The binder covers a patch of β-strands on a translation elongation factor-like protein. Hydrophobic side chains and a glycine make up the middle of the patch, while the loops around it supply charged and polar groups.

Target sequence: MGELIGTVTHFFPKISVCVVKLSQPLKKGEKIKFRSAEGDFEQVVSSMQVEHKDIPEAKAGMEIGMKVDKPVKVGAEVHKASGGSCC

The starting design is a helical minibinder of 94 residues: SRLKEAERLALKFKEIVENNSPEELKRKRKEILRILRRIRFLAARKLPQPIKIGIDYILSEAVSGDEDLFVEAIKELYEEMREQGVFSGNFFNQ

This is the structural model for those sequences.
Amino acid sequence: MGELIGTVTHFFPKISVCVVKLSQPLKKGEKIKFRSAEGDFEQVVSSMQVEHKDIPEAKAGMEIGMKVDKPVKVGAEVHKASGGSCC
Amino acid sequence: SRLKEAERLALKFKEIVENNSPEELKRKRKEILRILRRIRFLAARKLPQPIKIGIDYILSEAVSGDEDLFVEAIKELYEEMREQGVFSGNFFNQ
Repeated sequence: MGELIGTVTHFFPKISVCVVKLSQPLKKGEKIKFRSAEGDFEQVVSSMQVEHKDIPEAKAGMEIGMKVDKPVKVGAEVHKASGGSCC
Repeated sequence: SRLKEAERLALKFKEIVENNSPEELKRKRKEILRILRRIRFLAARKLPQPIKIGIDYILSEAVSGDEDLFVEAIKELYEEMREQGVFSGNFFNQ
């Protein structure tokens, strides 16, 4: 199980955007895993937005918007996906 | 003053969303964006974070440049504003 990096605080289903409160840094391009009662899924961070700006990285403590591939529920945990993306 | 103007604009946004067809909403796109930008500026400290993030996504070129997605996004924002009590008579007076 990868490192816990945040929790989903809100979800906008029509535009497929969730809000995540981060407890660890996160960069665009990293692979993450959403854990929820309805199941887990992984995706790559394709975009993160805060304060009307698309940002390449977010620091711990930020609450940011991101596009998600599948619906998520408020309270879902966000983890770094285990298994190397480089070698 | 600032919060009273934000309240007035929020209620205008509510009226626009509730009383206009999708086609009318597309025609009012510039007006709606101006209203949302002013609400975001005037009430930034009062608005719940989900609403601020929703407004920011609507103001982004990706959403505001797609008319169909724009209409869906403002409807979702409206629903969240209603759920959070933004349109209640006491929200901006607290």

All structures and outcomes here are computed, with no experimental confirmation. Each step edits the best design so far, called the parent.

## Step 1: I53L

Ile53, in the binder's third helix, rests against target Val19, Ile64 and Gly65. Is I53L an upgrade for binding? No, it is predicted to be a large downgrade. No reliable bound arrangement emerges. Leucine matches isoleucine in size and greasiness, so branching probably matters here.

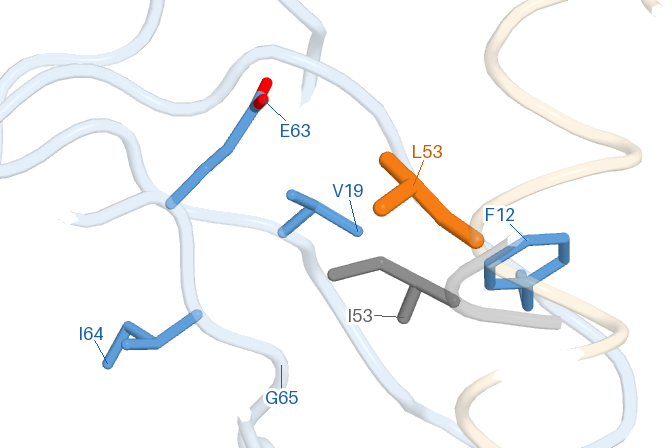
I53L near target Phe12, Val19, Ile64 and Gly65, with the old side chain gray, the new one orange and target residues blue. In every panel, a dashed line is a polar contact in that particular model; the discussion ignores those that don't recur across predictions.

## Step 2: I53T+Y57T

One turn from Ile53, binder Tyr57 lies against target Val17, Gln49 and Gly65, hydrogen-bonding to the glycine's backbone. Would I53T+Y57T tighten or loosen the grip? Loosen it, by prediction. The binder's placement becomes uncertain, perhaps because threonines are too small and polar to cover these strands.

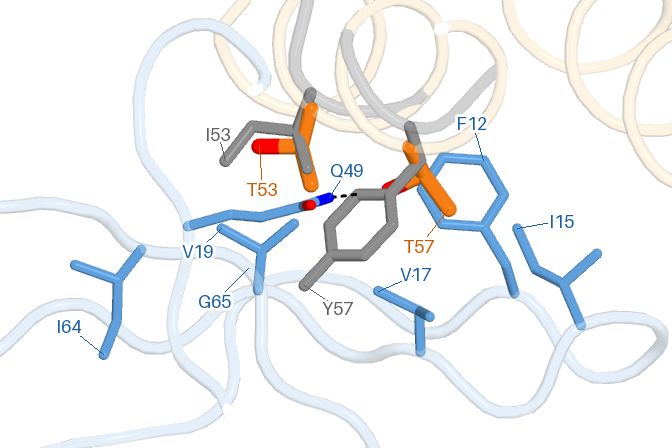
I53T+Y57T beside target Val17, Val19, Gln49 and Gly65.

## Step 3: D56N+L69Q

Binder Asp56, in helix 3, touches target His52, and Leu69, in helix 5, touches target Ile15. Does predicted binding go down after D56N+L69Q? Yes, it does. Asn56 keeps its contact and hydrogen-bonds to target Glu51's backbone, but Gln69 only grazes Ile15. Binder Arg40 also loses its salt bridge to Glu51, and Ile53 loses target Ile64. Either edit could be responsible.

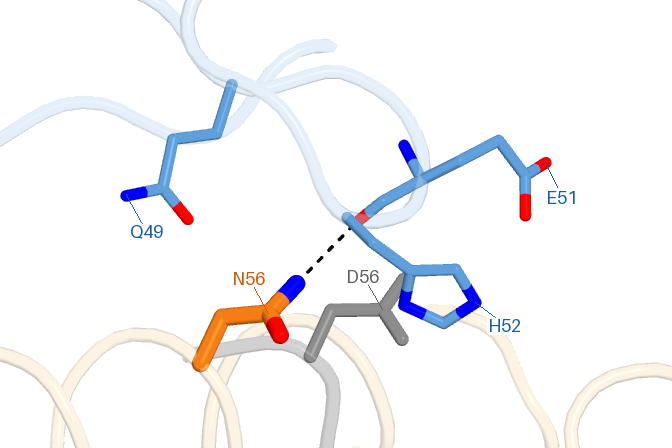
D56N beside target Gln49, Glu51 and His52.

## Step 4: Y57V+E76K

Glu76, in binder helix 5, meets target Phe12, Pro13 and Lys14 and hydrogen-bonds to the lysine's backbone, much as Tyr57 does at target Gly65. Is Y57V+E76K predicted to be the better binder? No, far worse, with no dependable docking. Neither new side chain is likely to reproduce the original hydrogen bond.

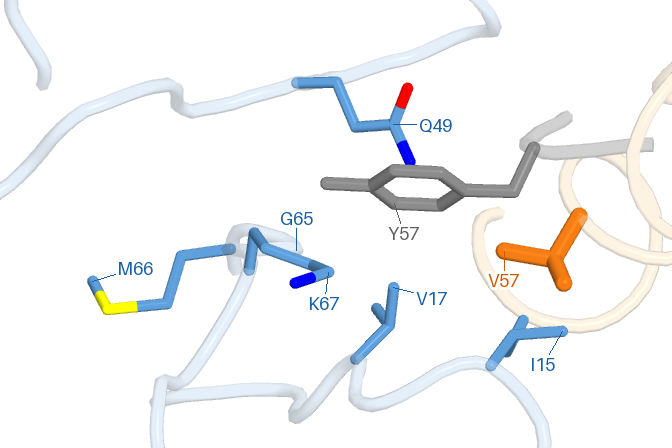
Y57V beside target Val17, Gln49 and Gly65.

## Step 5: I53L+L69A

I53L+L69A alters the binder's hydrophobic contacts around target Val19 and Ile15. Do variant and parent bind about equally? No, the variant is predicted to bind far worse and cannot be placed reliably. I53L does that alone, so the alanine's effect is unknown.

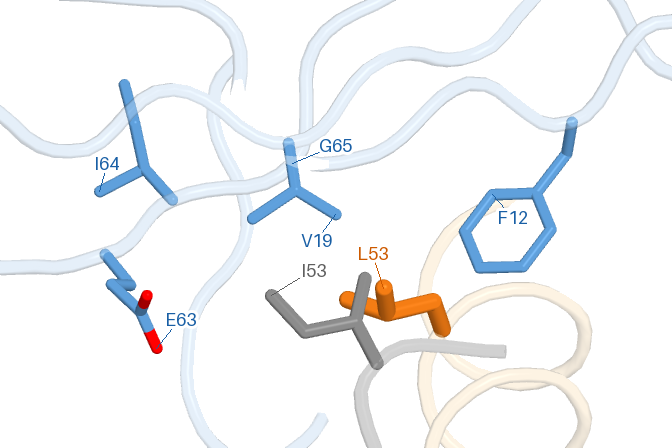
I53L facing target Val19, Ile64 and Gly65.

## Step 6: K4R+P50A

Binder Lys4, in helix 1, has no lasting target contact, while Pro50, in helix 3, touches target His10. Does K4R+P50A make the binder stick better? Yes, predicted binding improves, and this becomes the parent. Ala50 still touches His10 and Arg4 stays uninvolved, so contacts don't explain the gain. Alanine may suit the helix better, though neither edit is tested alone.

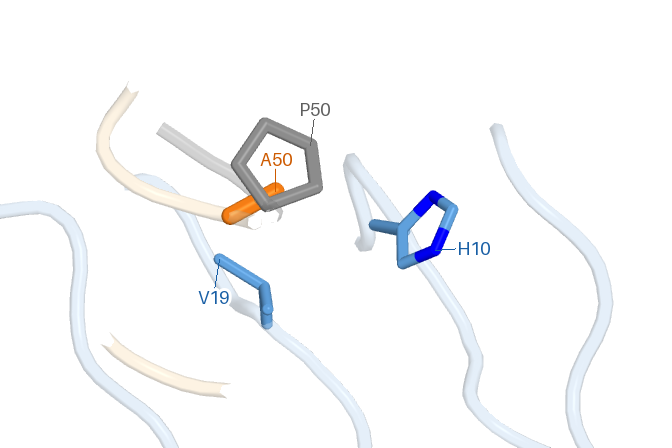
P50A beside target His10 and Val19.

## Step 7: Y57M

Y57M replaces the binder ring that reaches target Gly65 with a flexible hydrophobic chain. Is it an upgrade? No, the prediction is a steep downgrade. Met57 touches target Ile15, Val17 and Gln49, but loses both the packing and the hydrogen bond at Gly65. Glycine leaves the backbone accessible, which probably suits a flat ring tipped with a hydroxyl.

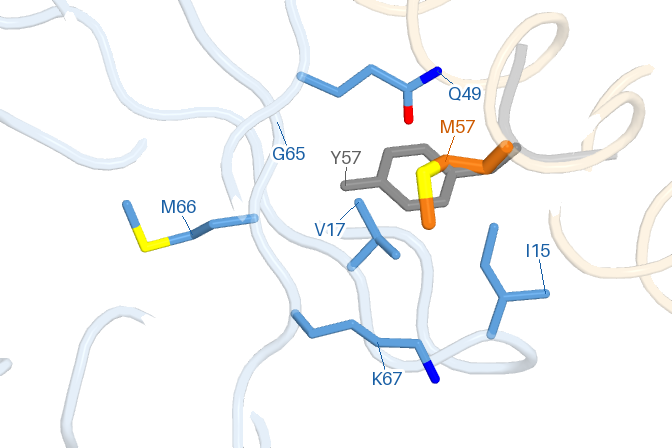
Y57M among target Ile15, Val17, Gln49 and Gly65.

## Step 8: Y57I+V86L

Y57I+V86L changes the same tyrosine along with binder Val86, a loop residue off the interface. Would the grip tighten or loosen? It is expected to loosen greatly. No convincing complex forms, which fits a need for tyrosine, although V86L may contribute.

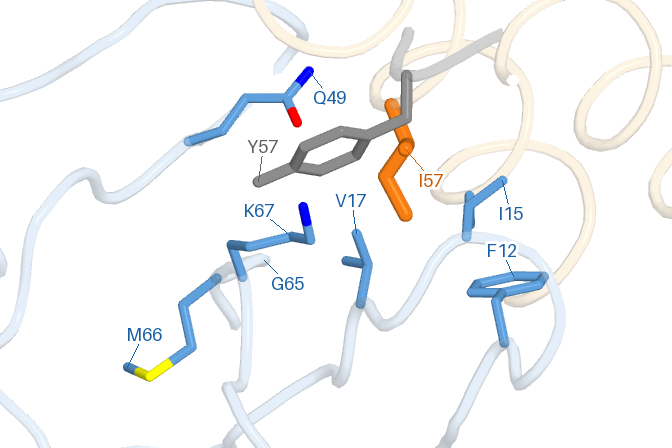
Y57I near target Val17, Gln49 and Gly65.

## Step 9: L59V+E76M

Binder Leu59, in helix 3, brushes target His52, and Glu76 holds the target's Lys14 loop. Does binding fall with L59V+E76M? Yes, sharply in the prediction. Val59 has no steady partner, and Met76 keeps target Phe12 and Pro13 but loses Lys14. A new salt bridge from binder Glu61 to target Lys67 does not compensate. The missing backbone hydrogen bond is a plausible cause.

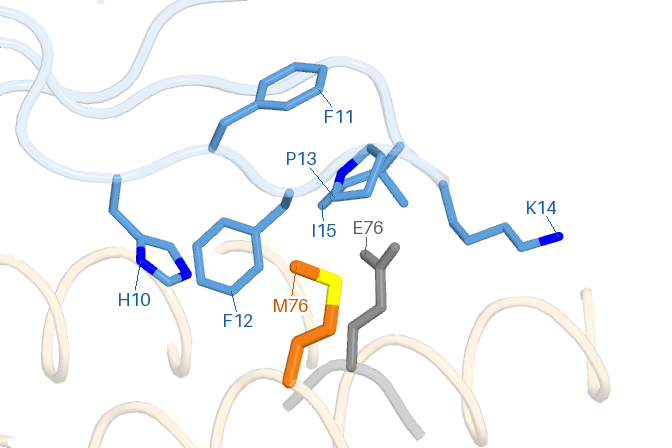
E76M beside target Phe12, Pro13 and Lys14.

## Step 10: S60D

Ser60 sits in the binder loop after helix 3, without a consistent target contact. Is S60D predicted to be the better binder? Yes, and it becomes the parent. Asp60 hydrogen-bonds to target Gln49, probably because its carboxylate reaches an amide that the shorter serine cannot.

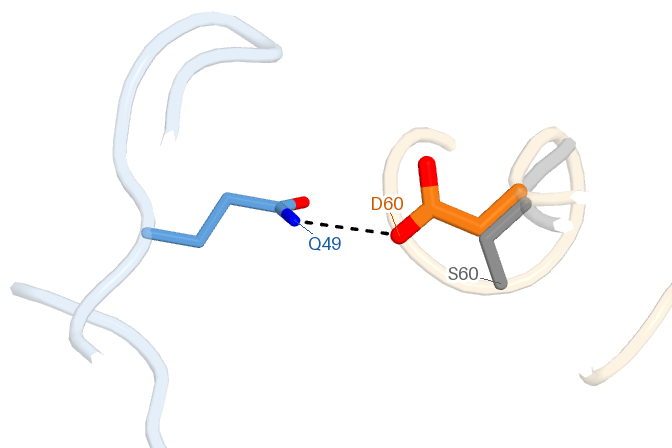
S60D beside target Gln49.

## Step 11: E72L+E76F

Binder Glu72 and Glu76, both in helix 5, lean on target Lys14. Does E72L+E76F bind about as well as the parent? No, it is predicted to bind far worse, and its position is unresolved. Removing both acids likely costs the backbone hydrogen bond and some attraction to the lysine.

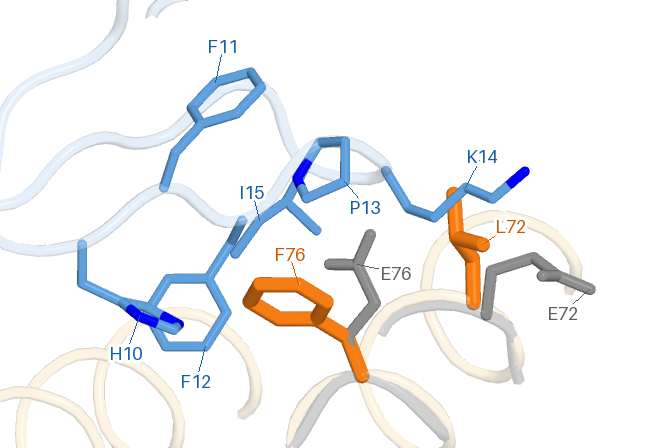
E72L+E76F laid onto the parent's pose, near target Phe12, Pro13 and Lys14.

## Step 12: D56M+D60E

In this parent, Asp56 hydrogen-bonds to target His52 and Asp60 to target Gln49. Does D56M+D60E help the binder stick? No, modelled binding is much worse. Met56 touches both target residues without hydrogen bonds, and Glu60 finds no stable partner. Binder Glu61 gains a salt bridge to target Lys67, but Arg40 loses its own, and binder Val63 leaves target Ile15. This polar edge seems to suit short hydrogen-bonding side chains.

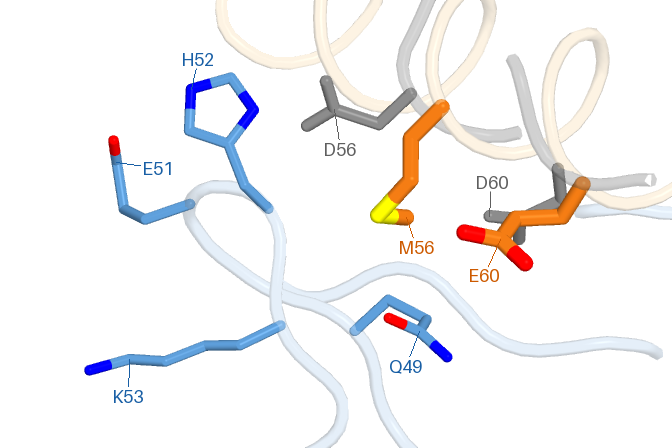
D56M+D60E near target Gln49, Glu51 and His52.

## Step 13: I53Y+E76R

Binder Ile53 sits over target Val19, and Glu76 by target Lys14. Is I53Y+E76R an upgrade? No, it is a major predicted downgrade, with no trustworthy binding mode. Tyrosine may crowd the strands, while arginine brings positive charge toward a lysine.

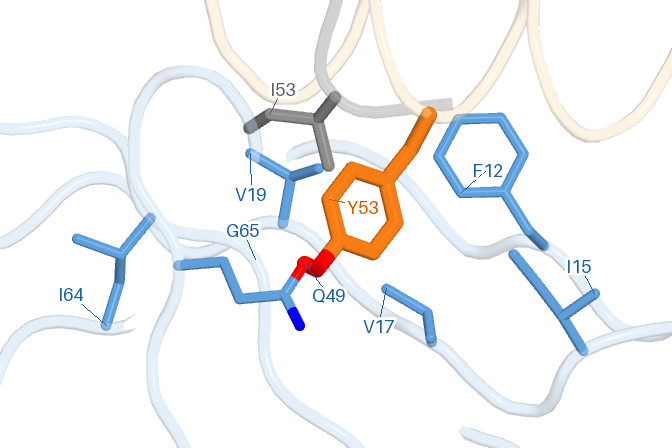
I53Y near target Val19, Ile64 and Gly65.

## Step 14: D68E+E80A

In binder helix 5, Asp68 makes no regular target contact and Glu80 touches target His10. Would D68E+E80A tighten or loosen the grip? Tighten it, the prediction says, so both edits carry forward. Glu68 remains unengaged, while Ala80 settles against target Phe12. A small nonpolar group may suit that ring, but the credit cannot be divided.

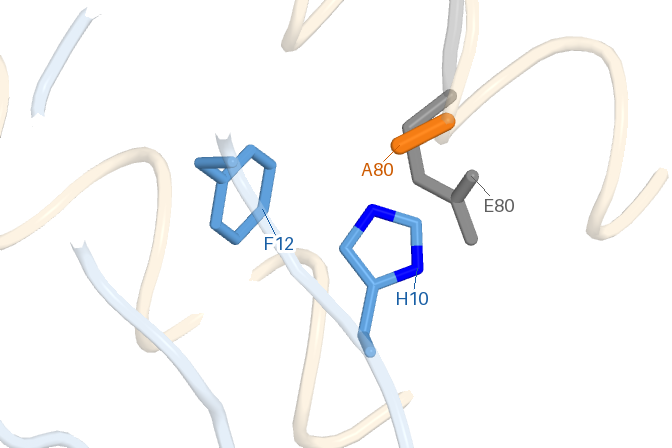
E80A beside target His10 and Phe12.

## Step 15: Y57Q+E72D

Binder Tyr57 still bonds to target Gly65, and Glu72 touches target Lys14. Does predicted binding drop after Y57Q+E72D? Yes, it drops. Asp72 keeps its contact. Gln57 touches target Ile15 and Val17 and hydrogen-bonds to target Gln49, but misses Gly65. Binder Asp60 loses its bond to that same Gln49, and Ala80 parts from target Phe12. Glutamine appears to be an incomplete substitute for the ring.

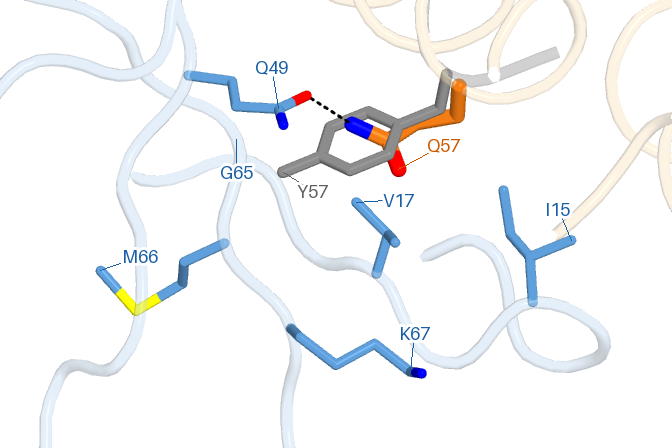
Y57Q among target Ile15, Val17, Gln49 and Gly65.

## Step 16: L59H+E76Y

L59H+E76Y changes the binder's glancing contact with target His52 and its hold on the Lys14 loop. Is this predicted to bind better? No, far worse. His59 has no lasting contact, and Tyr76 keeps only target Pro13. The binder gains contacts with target Lys67 and swaps Val63 for Glu61 at target Ile15, but loses hydrogen bonds from Asp56 and Asp60. Losing the Glu76 anchor may shift the whole interface.

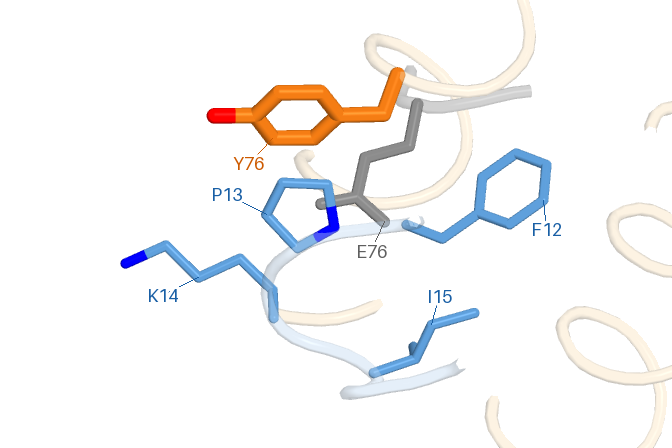
E76Y beside target Phe12, Pro13, Lys14 and Ile15.

## Step 17: I53Y+D60L

Binder Ile53 covers the central strands, and Asp60 now hydrogen-bonds to target Gln49 and His52. Does I53Y+D60L roughly match the parent? No, computed binding is far weaker, and no clear docking emerges. Extra bulk at 53 and a side chain unable to hydrogen-bond at 60 could each contribute.

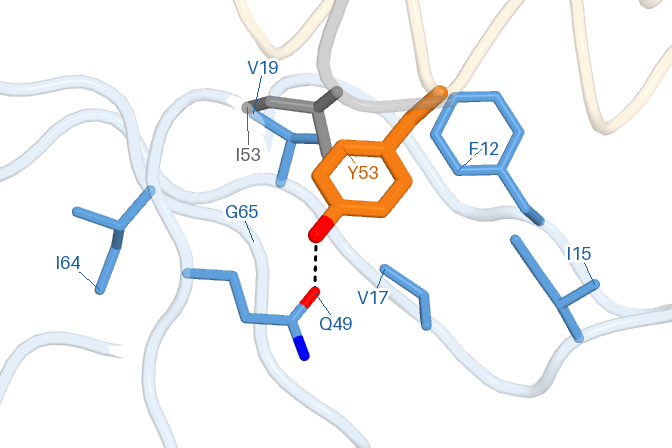
I53Y among target Val17, Val19, Ile64 and Gly65.

## What this target wants

The best design carries K4R+P50A+S60D+D68E+E80A. It is predicted to bind far better than the start, and its interface is modelled with confidence.

Final sequence: SRLREAERLALKFKEIVENNSPEELKRKRKEILRILRRIRFLAARKLPQAIKIGIDYILDEAVSGDEELFVEAIKELYEAMREQGVFSGNFFNQ

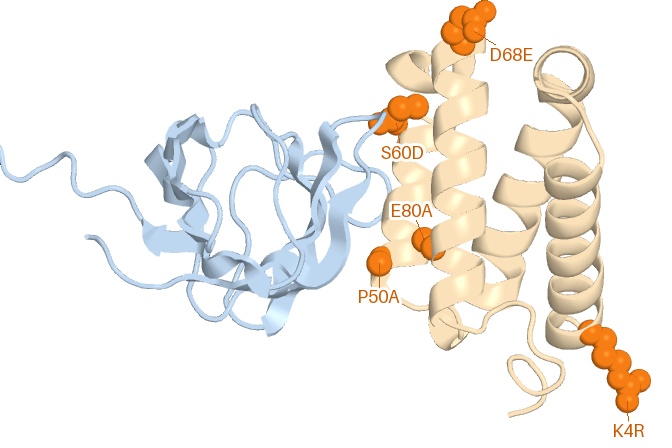
The final complex, with the target pale blue, the binder pale orange and side chains changed from the start as orange spheres.

At the center, the predictions favor a β-branched isoleucine at binder position 53, over target Val19, Ile64 and Gly65, and a tyrosine at 57 that bonds to Gly65's backbone. Single edits support both choices, and every variant replacing either fares worse.

Around the rim, they favor well-placed polar groups: binder Glu76 at target Lys14's backbone, Asp56 at target His52, and Asp60 between target Gln49 and His52. Of these, only Asp60 is tested alone. Small alanines at binder positions 50 and 80 fit beside target His10 and Phe12, though each arrives with a second edit. The best design also keeps Arg40 paired with target Glu51, and hydrophobic Val63 and Leu69 against target Ile15.

The predictions argue against reshaping Ile53, removing the Tyr57 ring, putting hydrophobic or positive residues at 76, or trading the aspartates at 56 and 60 for longer or greasier side chains.